Redesigning an antibody against an archaeal HTH hxlR-type protein

The starting design is an antibody Fv whose heavy and light chains sit on an HTH hxlR-type domain-containing protein from a Thermoprotei archaeon. All structures and outcomes here are computed predictions, and none comes from an assay.

Target: MKREFWRALRVAEPFTASYIYEILLEISKGPKRFVDLKEACPNEKTRSKRLKELLRKQLIKAVVLEDPFNRPRIFYVLTEKGDRVLSALRKLREVCVEKG

Starting design: VH: EVQLVESGGGLVQPGGSLRLSCAASGFTLDDDLIHWVRQAPGKGLEWVARINLKKGNTNYADSVKGRFTISADTSKNTAYLQMNSLRAEDTAVYYCARADDGKVFRGLDYWGQGTLVTVSS VL: DIQMTQSPSSLSASVGDRVTITCRASQDIVNLLAWYQQKPGKAPKLLIYSKYNLESGVPSRFSGSGSGTDFTLTISSLQPEDFATYYCQQLLFRTFTFGQGTKVEIK

Predicted structure:
Amino acid sequence: MKREFWRALRVAEPFTASYIYEILLEISKGPKRFVDLKEACPNEKTRSKRLKELLRKQLIKAVVLEDPFNRPRIFYVLTEKGDRVLSALRKLREVCVEKG
Amino acid sequence: EVQLVESGGGLVQPGGSLRLSCAASGFTLDDDLIHWVRQAPGKGLEWVARINLKKGNTNYADSVKGRFTISADTSKNTAYLQMNSLRAEDTAVYYCARADDGKVFRGLDYWGQGTLVTVSS
Amino acid sequence: DIQMTQSPSSLSASVGDRVTITCRASQDIVNLLAWYQQKPGKAPKLLIYSKYNLESGVPSRFSGSGSGTDFTLTISSLQPEDFATYYCQQLLFRTFTFGQGTKVEIK
């Protein structure tokens, strides 16, 4: 645990980079469709890749909900684990952008 | 500013009819979802009906199905609740409320001040 | 239909107290829960949407939490203006049922 954790922190930059936090933050505001995440991650190939990673890590789940027009659509929602990770990333981001 | 103003409440006998209006300003009723929510005196909130103004889809609570009809006239920027076959248990303050279509599942972010409907012999 | 059960029905607390209100859904509502505040003679006001997101202009002393079927509204330091009745509402699918309400009285 301790070695694997520290190793993940040092080499996890591709997955702790931008878009992961922004995508999680937007999904935390309510269920989101793929197109609703354009502002958080404008590039569609990158957005698709990030969502697949988040699904695989069980930080989000896909559910079928009816939109306001009563049509079934796929929406992404945060899992409980996703909520905890977002909270940790928020705290980390606050520390990292703070100038001492 | 978004504003919703209800009107048309009053005293009516059981079995009677009443039409409530919900006039909107500060936004156009062509994209939003309008809900009616009622509150009997001293009681909690009860969801009554919803209309999707873009498609005209409607949903009703079981307690009012077949008796109430929600509609809208977008040229007047106004939603309506036609209430027929009224019963004593329909006595309540009736609120209209908005859900922003672009913020799906966000809840009811704007409410009118309500109009009182009293059903009594 | 999805039943929403709030507890307690009422509570009394002092200014500065931490207040917790719970809401239980009869089935998983996929975090589609809103909280409202209603003061006597006034329309309800949206406080929290999608479980924990504060509506614009709502003080940061209000927070939401929970998952699945069990949800909580917390007021970290109760203020005199927080005397009100609080409602939860589920937004899953076509029925939008409210809880029965929790009246918060200030001692």

Numbering runs sequentially along each chain. Binder residues are marked heavy or light, and the others are the target's.

The heavy chain's CDR-H2 meets the target around its P68–F69 loop, while heavy F105 rests on P31, L65 and F75. The light chain's CDR-L2 hydrogen-bonds to the backbone of S28 and K29. Salt bridges join light K51 to D83 and light R94 to E66.

1. What happens to binding with L to V at light position 32? It probably improves. The smaller side chain still rests on P31, while light S50 gains contact with K29 and light L92 with L65. Hydrogen bonds from heavy N52 and light N31 are lost, but trimming the leucine may let the light chain settle closer. This design becomes the current lead.

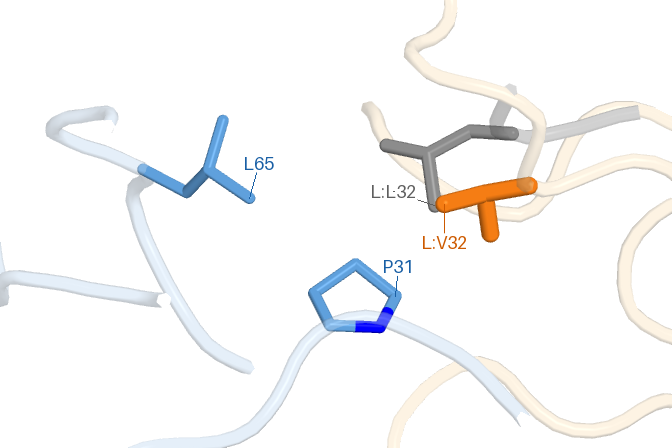
L to V at light position 32 with target P31 and L65, showing the old side chain in gray, the new in orange and the target in blue. These views use one predicted model apiece and draw its polar contacts as dashes; the text goes by what most predictions agree on, which may be fewer bonds.

2. How would N to A at heavy position 52 fare against the current lead? Likely better. The asparagine only grazes P68, whereas alanine sits against F69, as heavy K54 and N57 now do too. Removing an underused polar group plausibly makes room for the target's aromatic ring. The change is kept.

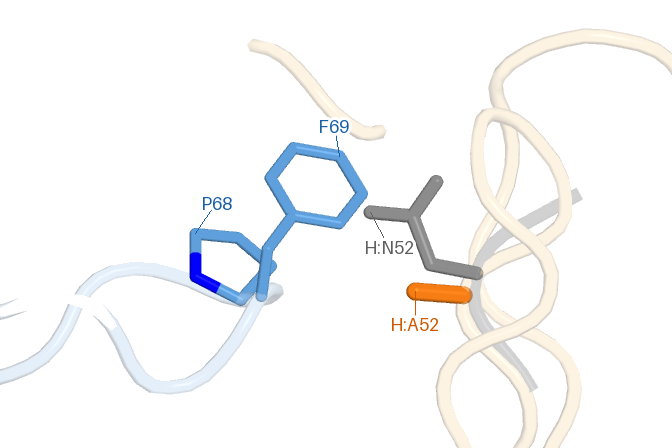
N to A at heavy position 52, with target P68 and F69.

3. How is recognition affected by R to L at heavy position 106 together with N to F at light position 53? It is predicted to suffer badly. Leucine lies against K29, which arginine hardly reached. Phenylalanine touches L25, S28 and K29 but cannot make the asparagine's hydrogen bond to the S28 backbone. Heavy R50 also loses P68, and light Y49 loses K29. Added nonpolar contact may be a poor trade for these, though neither change can be blamed alone. Both are dropped.

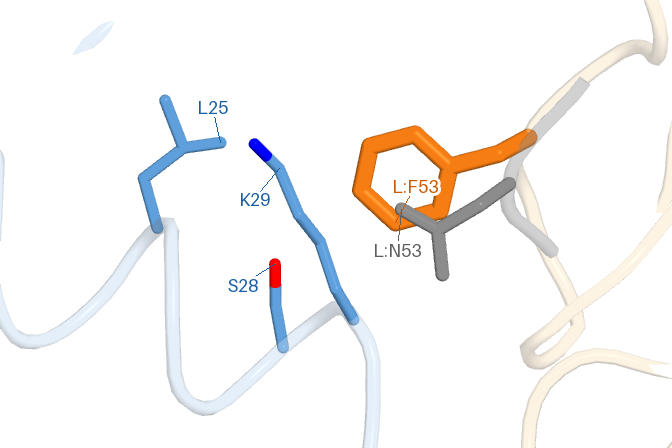
N to F at light position 53, with target L25, S28 and K29.

4. Would Y to P at light position 49 improve on the current lead? No, it is a large predicted setback. This framework tyrosine lies against K29, while proline makes no lasting target contact, and neighboring light S50 loses its hydrogen bond to G30. Proline may also distort the backbone leading into CDR-L2. Tyrosine stays.

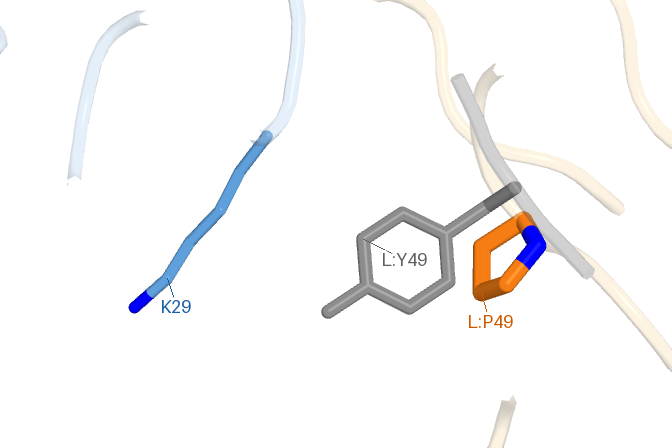
Y to P at light position 49, with target K29.

5. Would a variant with N to L at heavy position 57 and V to S at light position 32 outcompete the current lead? No, it would plausibly lose by a wide margin. Leucine still touches F69 but gives up the hydrogen bond to its backbone, and heavy A52 loses F69. Serine scarcely reaches P31, whose nonpolar ring probably suits valine better. The two effects cannot be separated here, and the pair is discarded.

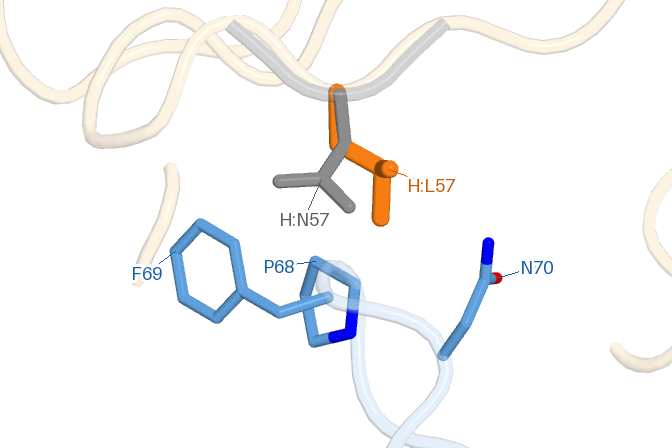
N to L at heavy position 57, with target P68, F69 and N70.

6. What happens to binding with N to M at heavy position 57 and F to M at heavy position 105? It probably deteriorates. Heavy M57 spreads over P68, F69 and N70 without the backbone hydrogen bond. Heavy M105 keeps P31 and F75 and adds L65. Flexible methionine may fill that patch less snugly than a flat ring, though either change could be responsible. Neither is kept.

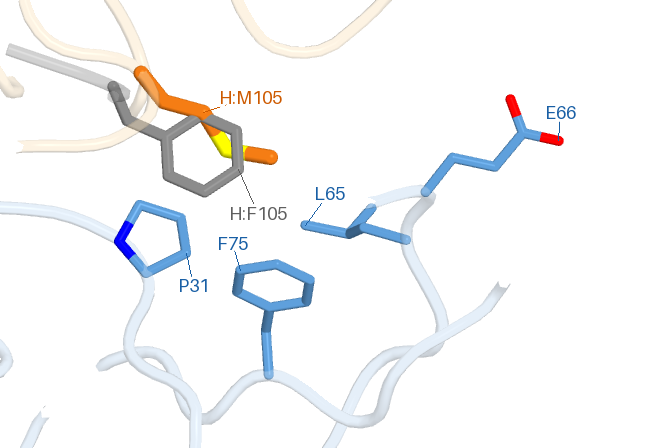
F to M at heavy position 105, with target P31, L65, E66 and F75.

7. How would Y to W at light position 49 fare? Likely worse than the current lead. Both rings lie against K29 and nothing shifts elsewhere, so the contacts do not explain the decline. Taken with round 4, it suggests that tyrosine's particular size and shape suit this spot, and tyrosine remains.

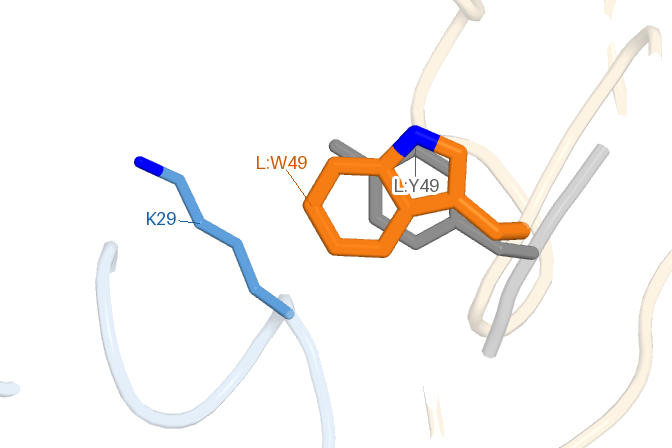
Y to W at light position 49, with target K29.

8. What do D to L at heavy position 101 and V to F at heavy position 104 do to recognition? It is predicted to improve. The aspartate barely meets P68 and F69, whereas leucine rests on both. Phenylalanine keeps valine's contact with P68 and extends to D67, and heavy R50 gains a hydrogen bond to N70. Nonpolar cover from CDR-H3 seems to suit the loop's proline and phenylalanine. The changes share the credit and enter the current lead together.

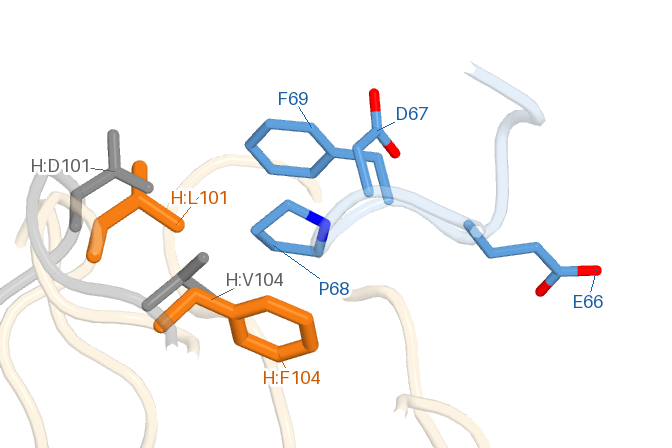
D to L at heavy position 101 and V to F at heavy position 104, with target E66, D67, P68 and F69.

9. Would S to T at light position 50 with L to P at light position 92 improve on the current lead? Yes, an improvement is predicted. Threonine keeps serine's hydrogen bond and packing at K29 and also touches G30. Proline holds leucine's contact with L65 and may stiffen CDR-L3. Heavy A52 reaches P68, heavy F104 reaches F75, and heavy N59 replaces heavy R50 in bonding to N70. The gain cannot be assigned to one change, and both carry forward.

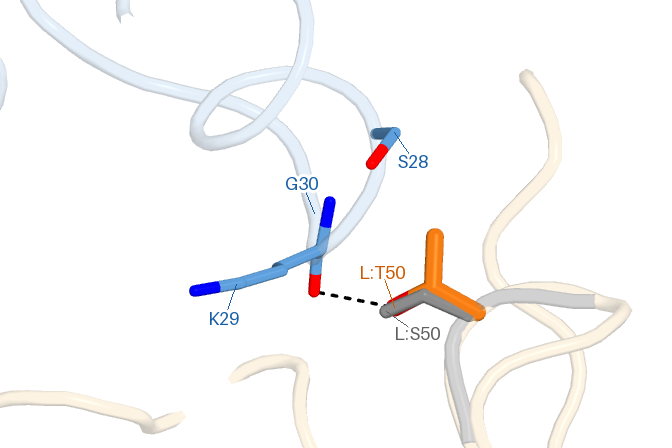
S to T at light position 50, with target S28, K29 and G30.

10. Would R to I at heavy position 50 with F to Y at heavy position 104 outcompete the current lead? No, it would plausibly lose heavily. Isoleucine touches P68 and F69 but cannot form arginine's hydrogen bond to the P68 backbone, a partner that heavy N59 picks up. Tyrosine keeps D67 and P68 but loses F75. Heavy A52 lets go of P68, and heavy K54 and K55 of F69, suggesting that CDR-H2 sits less well. The pair is dropped, with the blame unresolved.

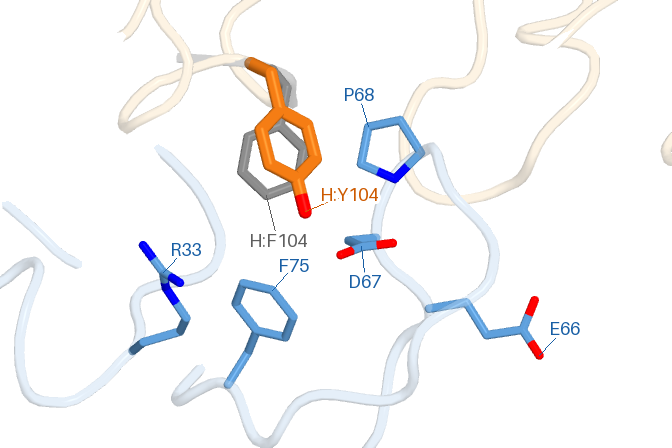
F to Y at heavy position 104, with target R33, E66, D67, P68 and F75.

11. What happens to binding with R to Y at heavy position 50? It probably stays level. Tyrosine preserves the hydrogen bond to the P68 backbone, although heavy F104 loses F75. Read alongside round 10, this suggests that a long-reaching hydrogen-bond donor matters more here than positive charge. Arginine is retained.

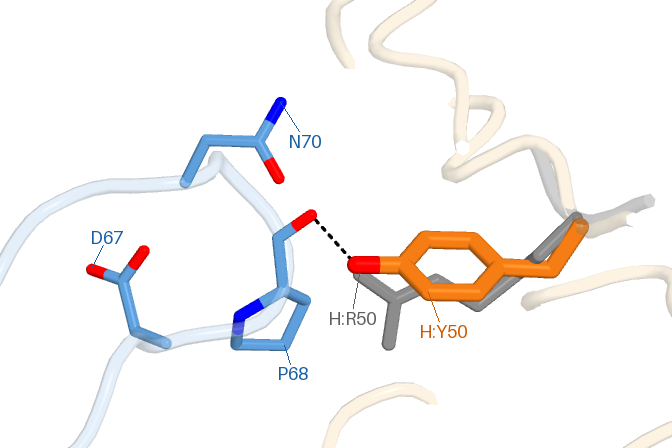
R to Y at heavy position 50, with target D67, P68 and N70.

12. How would L to V at heavy position 101 fare? Likely on par with the current lead. Valine keeps P68 but falls short of F69, and heavy A52 loses P68. A smaller nonpolar side chain appears sufficient, perhaps because CDR-H2 already covers F69. Leucine stays.

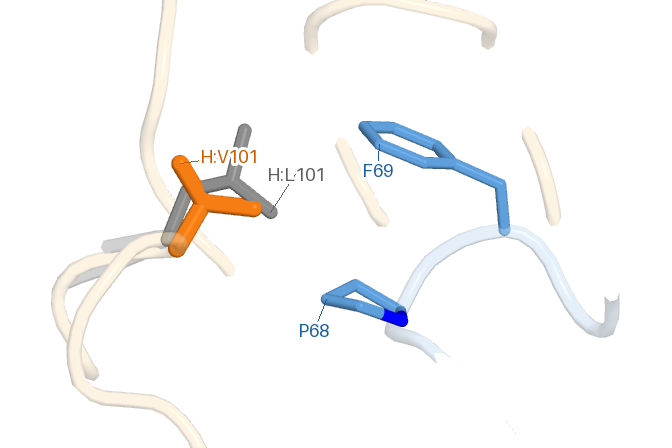
L to V at heavy position 101, with target P68 and F69.

13. How does N to Y at light position 31 affect recognition? It is predicted to suffer. In the current lead, the asparagine again hydrogen-bonds to the L78 backbone. Tyrosine keeps that bond, adds one to the I27 backbone and lies against V77 and L78. However, light D28 loses its salt bridge to K61, light Y52 loses S28 and light S67 loses its packing on E80. The bulky ring may win its contacts by displacing its neighbors, and it is not kept.

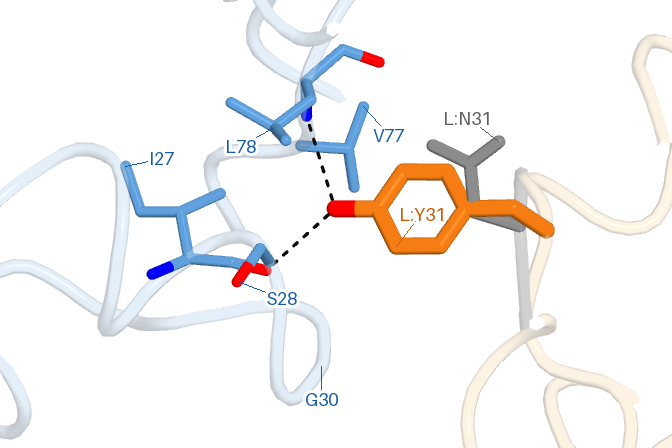
N to Y at light position 31, with target I27, S28, G30, V77 and L78.

14. Would V to L at light position 30 improve on the current lead? No, it is predicted to be a lateral move. Leucine trades V77 for V63 and L65, and light N31 loses its bond to L78. These nonpolar strand residues seem to accept either side chain. Valine remains.

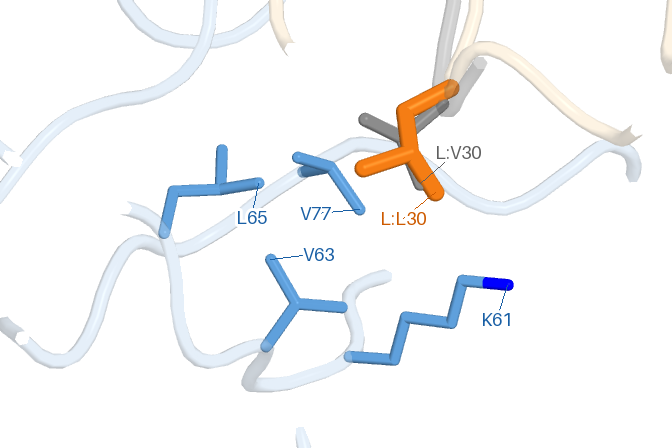
V to L at light position 30, with target K61, V63, L65 and V77.

15. Would N to V at heavy position 57 outcompete the current lead? Plausibly not, as they look evenly matched. Valine keeps the contact with F69 and gives up the backbone hydrogen bond. That bond therefore looks dispensable here, so the setbacks in rounds 5 and 6 may reflect the longer side chains or the accompanying changes. Asparagine stays.

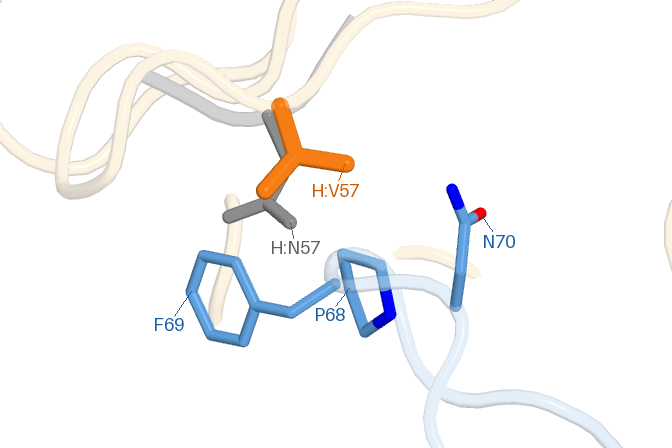
N to V at heavy position 57, with target P68, F69 and N70.

The best design is the one from round 9, with a confidently modelled interface and far better predicted binding than the start. It carries the new heavy A52, L101 and F104 and light V32, T50 and P92.

Final design: VH: EVQLVESGGGLVQPGGSLRLSCAASGFTLDDDLIHWVRQAPGKGLEWVARIALKKGNTNYADSVKGRFTISADTSKNTAYLQMNSLRAEDTAVYYCARADLGKFFRGLDYWGQGTLVTVSS VL: DIQMTQSPSSLSASVGDRVTITCRASQDIVNVLAWYQQKPGKAPKLLIYTKYNLESGVPSRFSGSGSGTDFTLTISSLQPEDFATYYCQQLPFRTFTFGQGTKVEIK

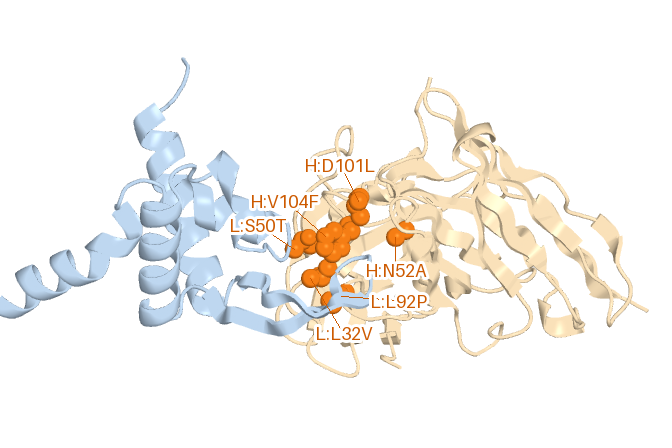
The final complex, with the target in pale blue, the binder in pale orange and side chains that differ from the start as orange spheres.

Around the target's P68–F69 loop, the predictions favor close nonpolar cover: a small residue at heavy 52, leucine or valine at heavy 101, and phenylalanine at heavy 104. Heavy 50 appears to need a donor that reaches the P68 backbone, either arginine or tyrosine, while heavy 57 accepts asparagine or valine. Across P31, L65, F75 and V77, they favor phenylalanine at heavy 105, valine at light 32, proline at light 92, and valine or leucine at light 30.

Along S28 to G30, the favored design has tyrosine at light 49, with light T50 and N53 bonding to the backbone. It also keeps salt bridges from light D28 to K61, light K51 to D83 and light R94 to E66, though these residues are never varied.

The predictions argue against proline or tryptophan at light 49 and tyrosine at light 31. Less certainly, because they are tested only in pairs, they disfavor serine at light 32, methionine at heavy 105, and nonpolar replacements at heavy 50 or light 53. Extra contacts at one position seem to help only if the surrounding interface holds together.